Designing a minibinder for a thioesterase domain-containing protein from Paracoccaceae

Target sequence: MPDQYFAEGPEDFPPLEEVLSMSGLDYIRKMVSGEVPSPTVQKLMAYRISEVEEGRVTCRGTPGHPQTNGYGGIHGGWYAMMLDTVMTCAVITGLKKGQTQTTLEFKVNLIRAIKPGTEVIGVGQLDHIGRSTGVARGEIRGAEDGRLYATGTATCFVMTPEL

Starting binder: SKDLSPFDDDNGEAAKHPLFQEMFFEIMTQLVQAKKAKGVPKAEIRAWIERAYAKNFMPQDELDAQLKELN

Co-folded model of the target and the binder:
């Protein structure tokens, strides 16, 4: 399993023109390999992208006390952050050179409470990518037992500024 | 119905959305600064801006604003 590399500041990321010079899939693969950093928020939220292929992104995470709500359960925003990551990265894996994306909207359905200290797996799956939009779905399941914790959908804009 | 994309069916529909316009403008601004830093001639940058805006169906007022910032 590759070592995880999280950015310490924005200067750790490649400049935008370099990012646009590669496919989105190549970019996410470099993130997984540690050649480029993962966003700092993923360290804060205690998850990481662990696998990537065209149209599919996998994150693993074990949320604990820092990710709890006021009642000792894992905050709903944690589920949302993990789902947003896997769904938008699934869209990114469909981008050609010279394309980028931004999230227009996403929705999450919280299904089962995650007990702090439980490892879960988020998977994002690309449903559609076209000239101006990308659509993905995602789910969070228990790493050990496969129990469904959450589902989501996302719509992103695709932009082609060219180089 | 699994391949639903409301914006792809209506060429240019996404560029009517304020979020698309704002994000595209910001991305182009960053790329313009990179081209300026490399010494790309202003006329070449202008032509590139015009092509990119046309390709993404951006409205004229947004193009005018981007070209104004080039000066």
């Amino acid at each position: 399993m590759p070592d995880q590399y999280f950015a310490e500041g924005p200067e750790d990321f490649p400049p935008l023109e370099e990012v646009l010079s590669m496919s989105g899939l190549d970019y996410i693969r470099k993130m997984v390999s540690g050649e480029v950093p993962s966003p700092t928020v993923q360290k804060l939220m205690a998850y990481r992208i662990s696998e990537v292929e065209e149209g599919r992104v996998t994150c693993r995470g074990t949320p604990g006390h820092p990710q709890t709500n006021g009642y000792g359960g894992i905050h709903g925003g944690w589920y949302a952050m993990m789902l947003d990551t896997v769904m938008t990265c699934a869209v990114i894996t469909g981008l050609k050179k010279g394309q980028t994306q931004t999230t227009l909207e996403f929705k999450v359905n919280l299904i089962r409470a995650i007990k702090p200290g439980t490892e879960v797996i988020g998977v994002g799956q690309l449903d559609h990518i076209g000239r101006s939009t990308g659509v993905a779905r995602g789910e969070i399941r228990g790493a050990e037992d496969g129990r469904l914790y959450a589902t989501g959908t996302a719509t992103c804009f695709v932009m082609t500024p060219e180089l | 119905s699994k391949d639903l994309s409301p914006f792809d069916d209506d060429n240019g529909e996404a560029a009517k959305h304020p979020l698309f316009q704002e994000m595209f403008f910001e991305i182009m601004t960053q790329l313009v600064q990179a081209k300026k830093a490399k010494g790309v001639p202003k006329a070449e940058i202008r032509a590139w801006i015009e092509r990119a805006y046309a390709k993404n169906f951006m409205p004229q007022d947004e193009l005018d604003a981007q070209l104004k910032e080039l000066n």

The structures and the direction of every change in binding come from computation, and none has been checked by measurement.

1. What does leucine in place of Met23 do in the binder's first helix? Predicted affinity falls, so methionine stays. Both side chains lie against the target's Thr102 and Met159, and the contacts do not explain the loss. Unbranched, flexible methionine may simply fit better.

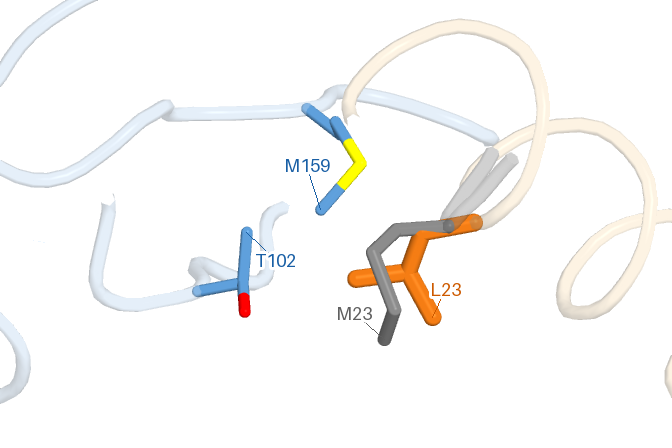
Leucine in place of Met23 beside target Thr102 and Met159, with the old side chain gray, the new one orange and target residues blue. Throughout, dashed lines are the polar contacts of just the one model drawn; the description keeps to bonds found in a majority of the models.

2. How does the binder fare with methionine in place of Phe7, in its opening loop, and asparagine in place of Ala34, in its first helix? Computed binding is about the same, and neither is kept. Phe7 covers the target's Leu104, Thr133 and Phe157, while methionine reaches only Phe157. Asn34 loses alanine's contact with target Glu17. These contacts appear dispensable, unless the mutations offset each other.

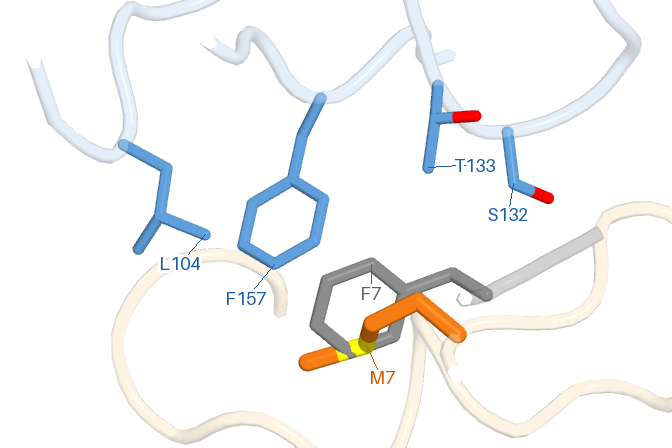
Methionine in place of Phe7, with target Leu104, Thr133 and Phe157.

3. What about alanine in place of Phe7, with histidine in place of Phe57 in the loop after the second helix? Predicted affinity rises, making this the best design so far. Neither new residue holds a steady contact, although Phe57 used to rest on the target's Arg131. Binder Asp10 now forms a salt bridge with that arginine, and binder Trp48 hydrogen-bonds to the backbone of target Pro161. Removing bulk may let the binder settle differently, but neither mutation can be credited alone.

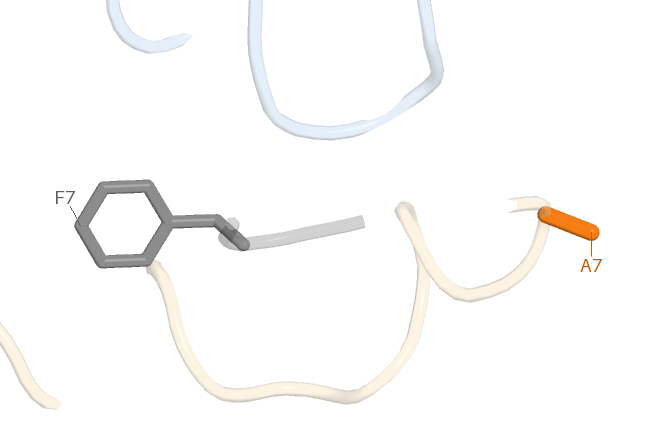
Alanine in place of Phe7, with the old binder overlaid on the new pose and no target residue near enough to draw.

4. How does the first helix respond to tryptophan in place of Phe20? The calculation strongly disfavors it, and it is dropped. Tryptophan keeps phenylalanine's contacts with the target's Phe157 and Met159 and adds a hydrogen bond to the Val158 backbone. However, the binder's neighboring Leu19 loses its packing on target Thr102 and Phe157, suggesting that the larger ring displaces it.

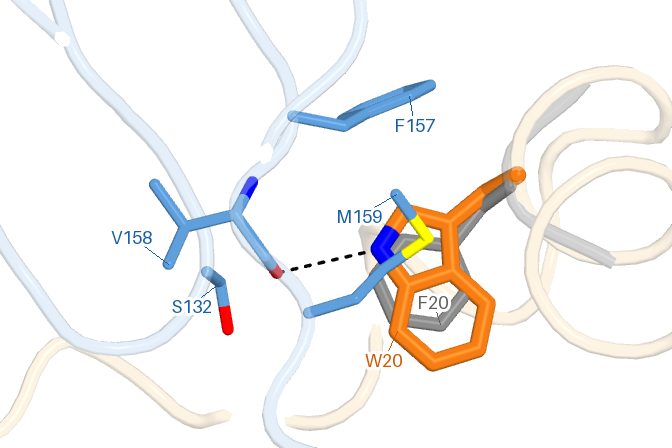
Tryptophan in place of Phe20, with target Phe157, Val158 and Met159.

5. What follows from tyrosine in place of Phe24, in the first helix, and glutamate in place of Lys55, in the second? Computed binding goes down sharply, and both are discarded. Tyrosine sits on the target's Met159 and Pro161 as phenylalanine does. Glu55 loses lysine's contact with target Thr160 and its salt bridge to Glu162. Repulsion between the glutamates is plausible, though tyrosine may share the blame.

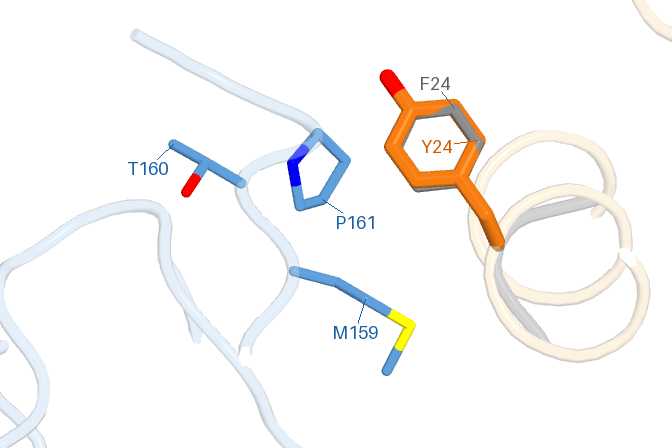
Tyrosine in place of Phe24, with target Met159, Thr160 and Pro161.

6. What happens with lysine in place of Leu31, in the first helix? Predicted affinity is far lower, so leucine remains. It nestles among the target's Leu16, Glu17, Leu20 and Pro161, a largely nonpolar site where burying a charge is probably costly. The variant cannot be placed reliably, so its own contacts are unknown.

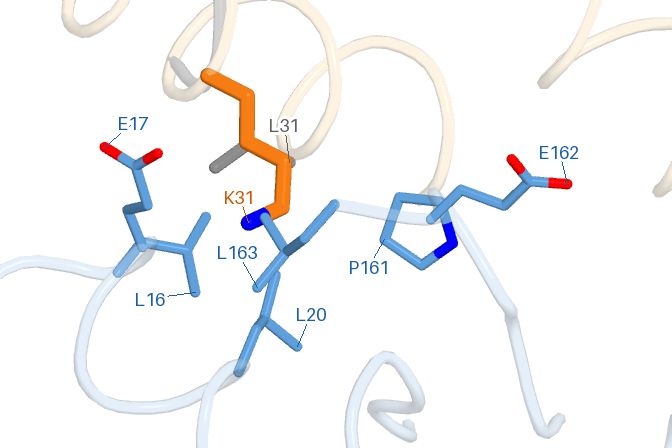
Lysine in place of Leu31, overlaid on the earlier pose near target Leu16, Glu17, Leu20 and Pro161.

7. And lysine in place of Asn56, at the end of the second helix? Predicted affinity falls steeply, and asparagine is retained. Asn56 lies against the target's Thr160 and hydrogen-bonds to its backbone. Lysine instead reaches the backbone of Arg131 and Val158, while binder Leu19 loses target Thr102. The short amide seems better matched to this spot.

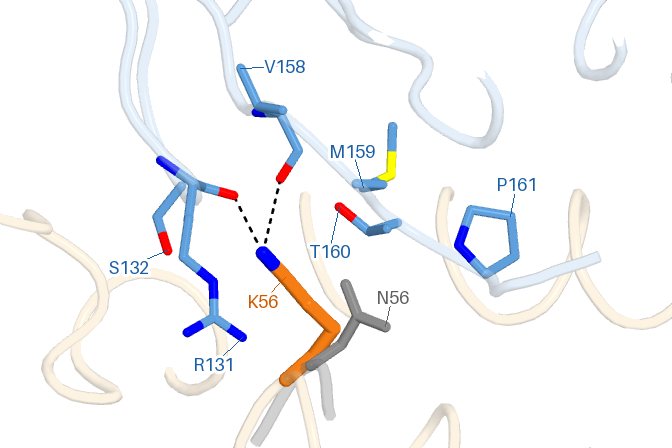
Lysine in place of Asn56, with target Arg131, Val158 and Thr160.

8. How do arginine in place of Met28, in the first helix, and asparagine in place of Arg51, in the second, work together? The pair is heavily disfavored by the calculation and left behind. Arg28 keeps methionine's contact with the target's Pro161 and hydrogen-bonds to the backbone there and at Glu162. Asn51 bonds to Glu162, where arginine had no steady partner. But binder Trp48 and Ala52 lose their contacts with Pro161, so the new bonds may come at the expense of fit.

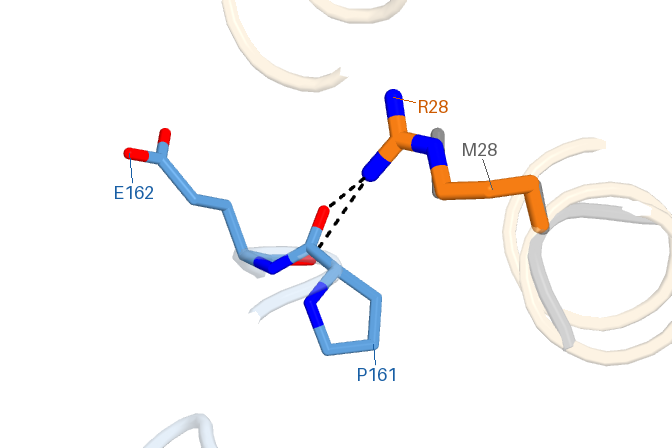
Arginine in place of Met28, with target Pro161 and Glu162.

9. What comes of glutamate in place of Asp3, in the opening loop, and alanine in place of Gln30, in the first helix? Computed binding goes far down, and neither is adopted. Asp3 has no steady target contact, whereas Gln30 leans on the target's Leu16. Shortening Gln30 may remove useful packing, but the variant's position is too uncertain to tell.

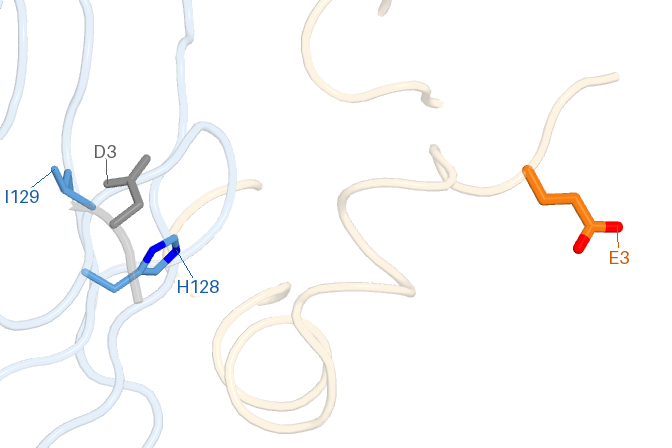
Glutamate in place of Asp3, overlaid on the earlier pose near target His128 and Ile129.

10. What if tryptophan in place of Phe20 is combined with arginine in place of Lys55? Predicted affinity is much lower, and the pair is set aside. Trp20 again adds a bond to the target's Val158 backbone, and Arg55 trades the Glu162 salt bridge for bonds to the Thr160 and Pro161 backbone. Binder Asp10 loses its salt bridge to target Arg131. Trial 4 makes tryptophan the likelier cause.

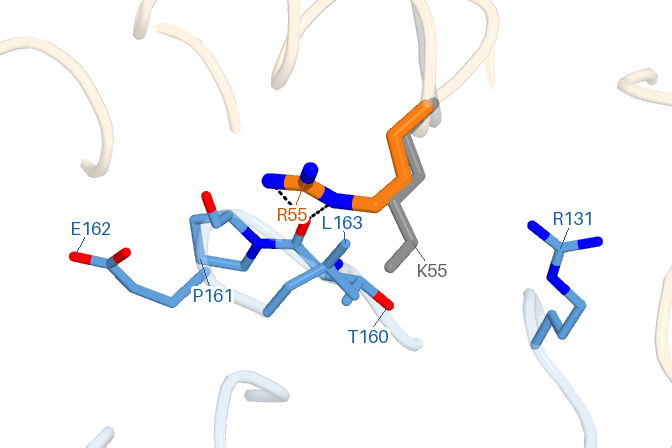
Arginine in place of Lys55, with target Thr160, Pro161, Glu162 and Leu163.

11. What does arginine in place of Lys55 do alone? The calculation favors it, and it joins the best design so far. Lysine's salt bridge to the target's Glu162 gives way to hydrogen bonds with the Thr160 and Pro161 backbone, plus packing on Leu163. Binder Trp48 shifts its hydrogen bond from target Pro161 to Glu162. Arginine's broad guanidinium group probably suits this run of backbone carbonyls.

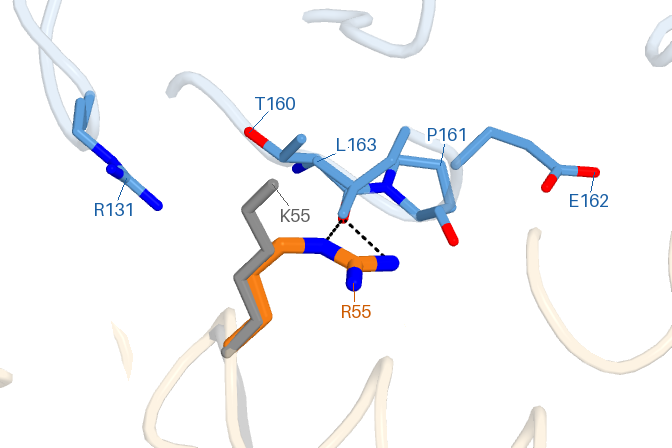
Arginine in place of Lys55 as a single mutation, with target Thr160, Pro161, Glu162 and Leu163.

12. How does the first helix take alanine in place of Leu19 and methionine in place of Phe24? Predicted affinity falls a long way, so both are rejected. Leucine spans the target's Thr102, Leu104 and Phe157, whereas alanine only grazes Phe157. Met24 preserves the contacts with target Met159 and Pro161. Lost nonpolar coverage at position 19 is the more visible explanation, though it is not isolated.

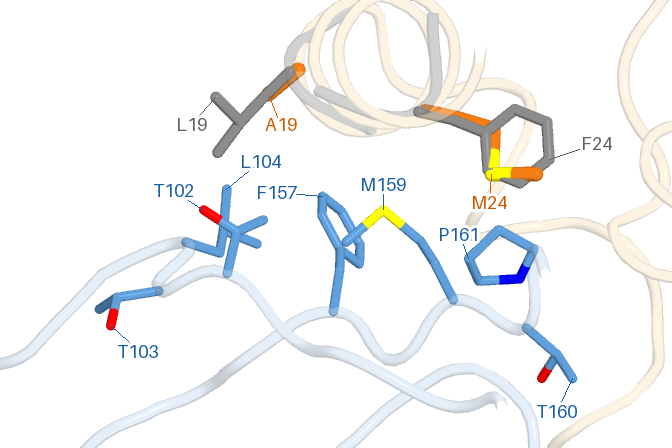
Alanine in place of Leu19 and methionine in place of Phe24, with target Thr102, Leu104, Phe157, Met159 and Pro161.

13. What about tyrosine in place of Asp10, in the opening loop, with valine in place of Met23? Computed binding goes down, and neither is carried forward. Tyrosine touches the target's Thr133 but gives up aspartate's salt bridge to Arg131. Valine still meets target Thr102 and Met159, yet it is branched, like the leucine of trial 1. Either mutation could be responsible.

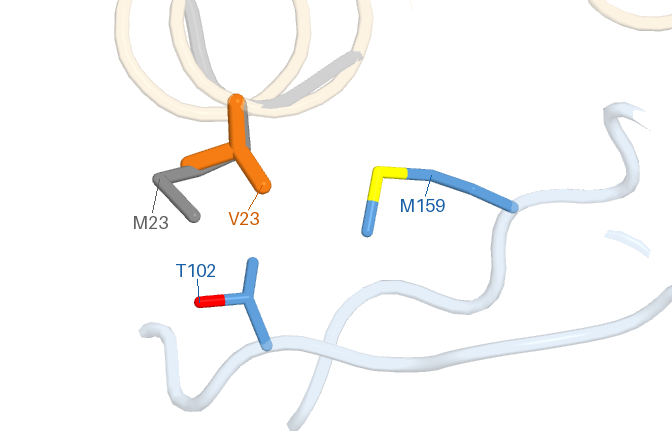
Valine in place of Met23, with target Thr102 and Met159.

14. What is the effect of methionine in place of Leu4 and lysine in place of Pro6, both in the opening loop? Predicted affinity hardly moves, and the best design so far stands. Neither position steadily touches the target before or after, which probably explains the tolerance.

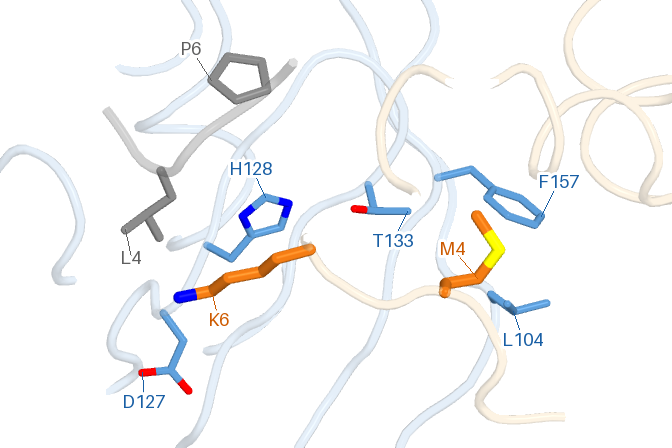
Methionine in place of Leu4 and lysine in place of Pro6, with the old binder overlaid on the new pose near target His128, Thr133 and Phe157.

15. How does methionine in place of Arg55 compare? Predicted affinity is lower, so arginine stays. Methionine rests against the target's Arg131 and Leu163 but cannot donate arginine's hydrogen bonds to the Thr160 and Pro161 backbone. A long side chain alone seems insufficient here.

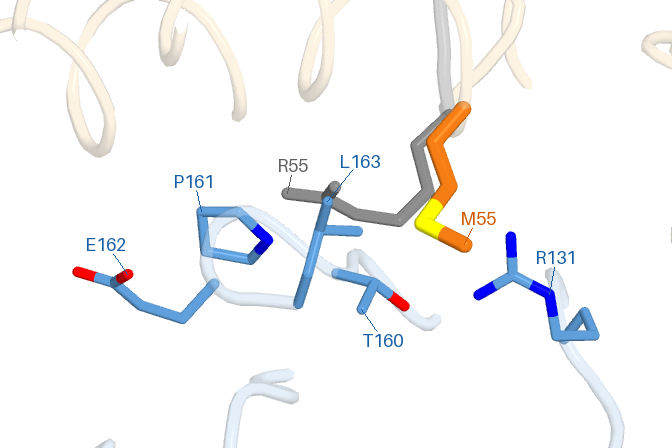
Methionine in place of Arg55, with target Arg131, Thr160, Pro161 and Leu163.

16. What does serine in place of Ala34 do in the first helix? Computed binding is essentially unchanged, and alanine is kept. Serine hydrogen-bonds to the target's Glu17, which alanine only brushes. The bond may merely replace one with water.

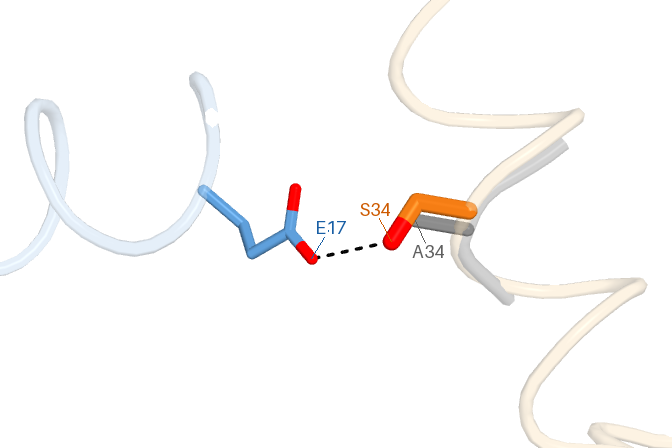
Serine in place of Ala34, with target Glu17.

17. What happens next door, with arginine in place of Lys35? The calculation shows no real preference, so lysine remains. Arginine turns a faint contact with the target's Glu162 into a salt bridge, while binder Ile27 loses target Leu16. The gain and loss may cancel.

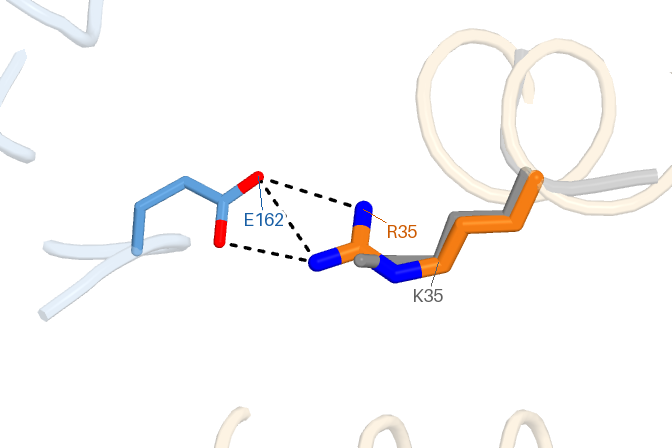
Arginine in place of Lys35, with target Glu162.

The best design overall comes from trial 11, with alanine in place of Phe7, arginine in place of Lys55 and histidine in place of Phe57. Its predicted affinity is far higher than the starting binder's, and its interface is modelled with confidence.

Final binder: SKDLSPADDDNGEAAKHPLFQEMFFEIMTQLVQAKKAKGVPKAEIRAWIERAYARNHMPQDELDAQLKELN

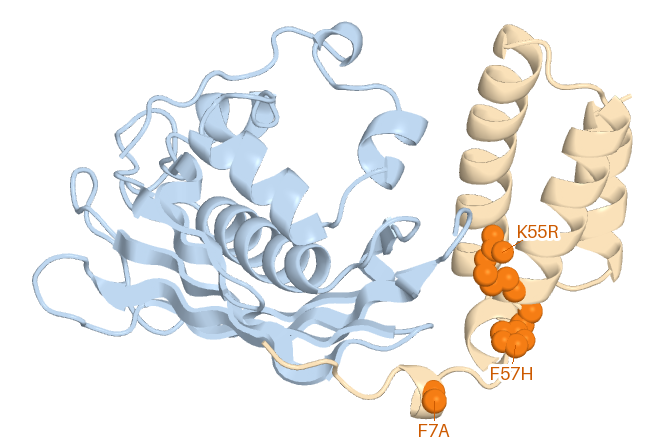
The final complex, with the target pale blue, the binder pale orange and side chains that differ from the start as orange spheres.

What does this target want? The predictions favor a nonpolar face on the binder's first helix. Leu19, Phe20 and Met23 cover the target's strand residues Thr102, Leu104, Phe157 and Met159. Binder Phe24, Ile27, Met28 and Leu31 extend that face over target Pro161, with Leu31 also reaching Leu16 and Leu20.

Around this face, the predictions favor well-placed polar groups. Binder Arg55 and Asn56 donate hydrogen bonds to the target backbone at Thr160 and Pro161, and binder Trp48 bonds to target Glu162. In the opening loop, Asp9 bonds to the target's His128 and Arg131 to Thr133, and Asp10 pairs with Arg131. Binder positions 7 and 57 do not need phenylalanine.

The calculations argue against tryptophan at binder position 20, leucine at 23, lysine at 31 or 56, and methionine at 55. Alanine at 19 and glutamate at 55 are suspect, though tried only in pairs. An extra hydrogen bond or salt bridge does not by itself ensure higher predicted affinity, especially when existing packing is lost.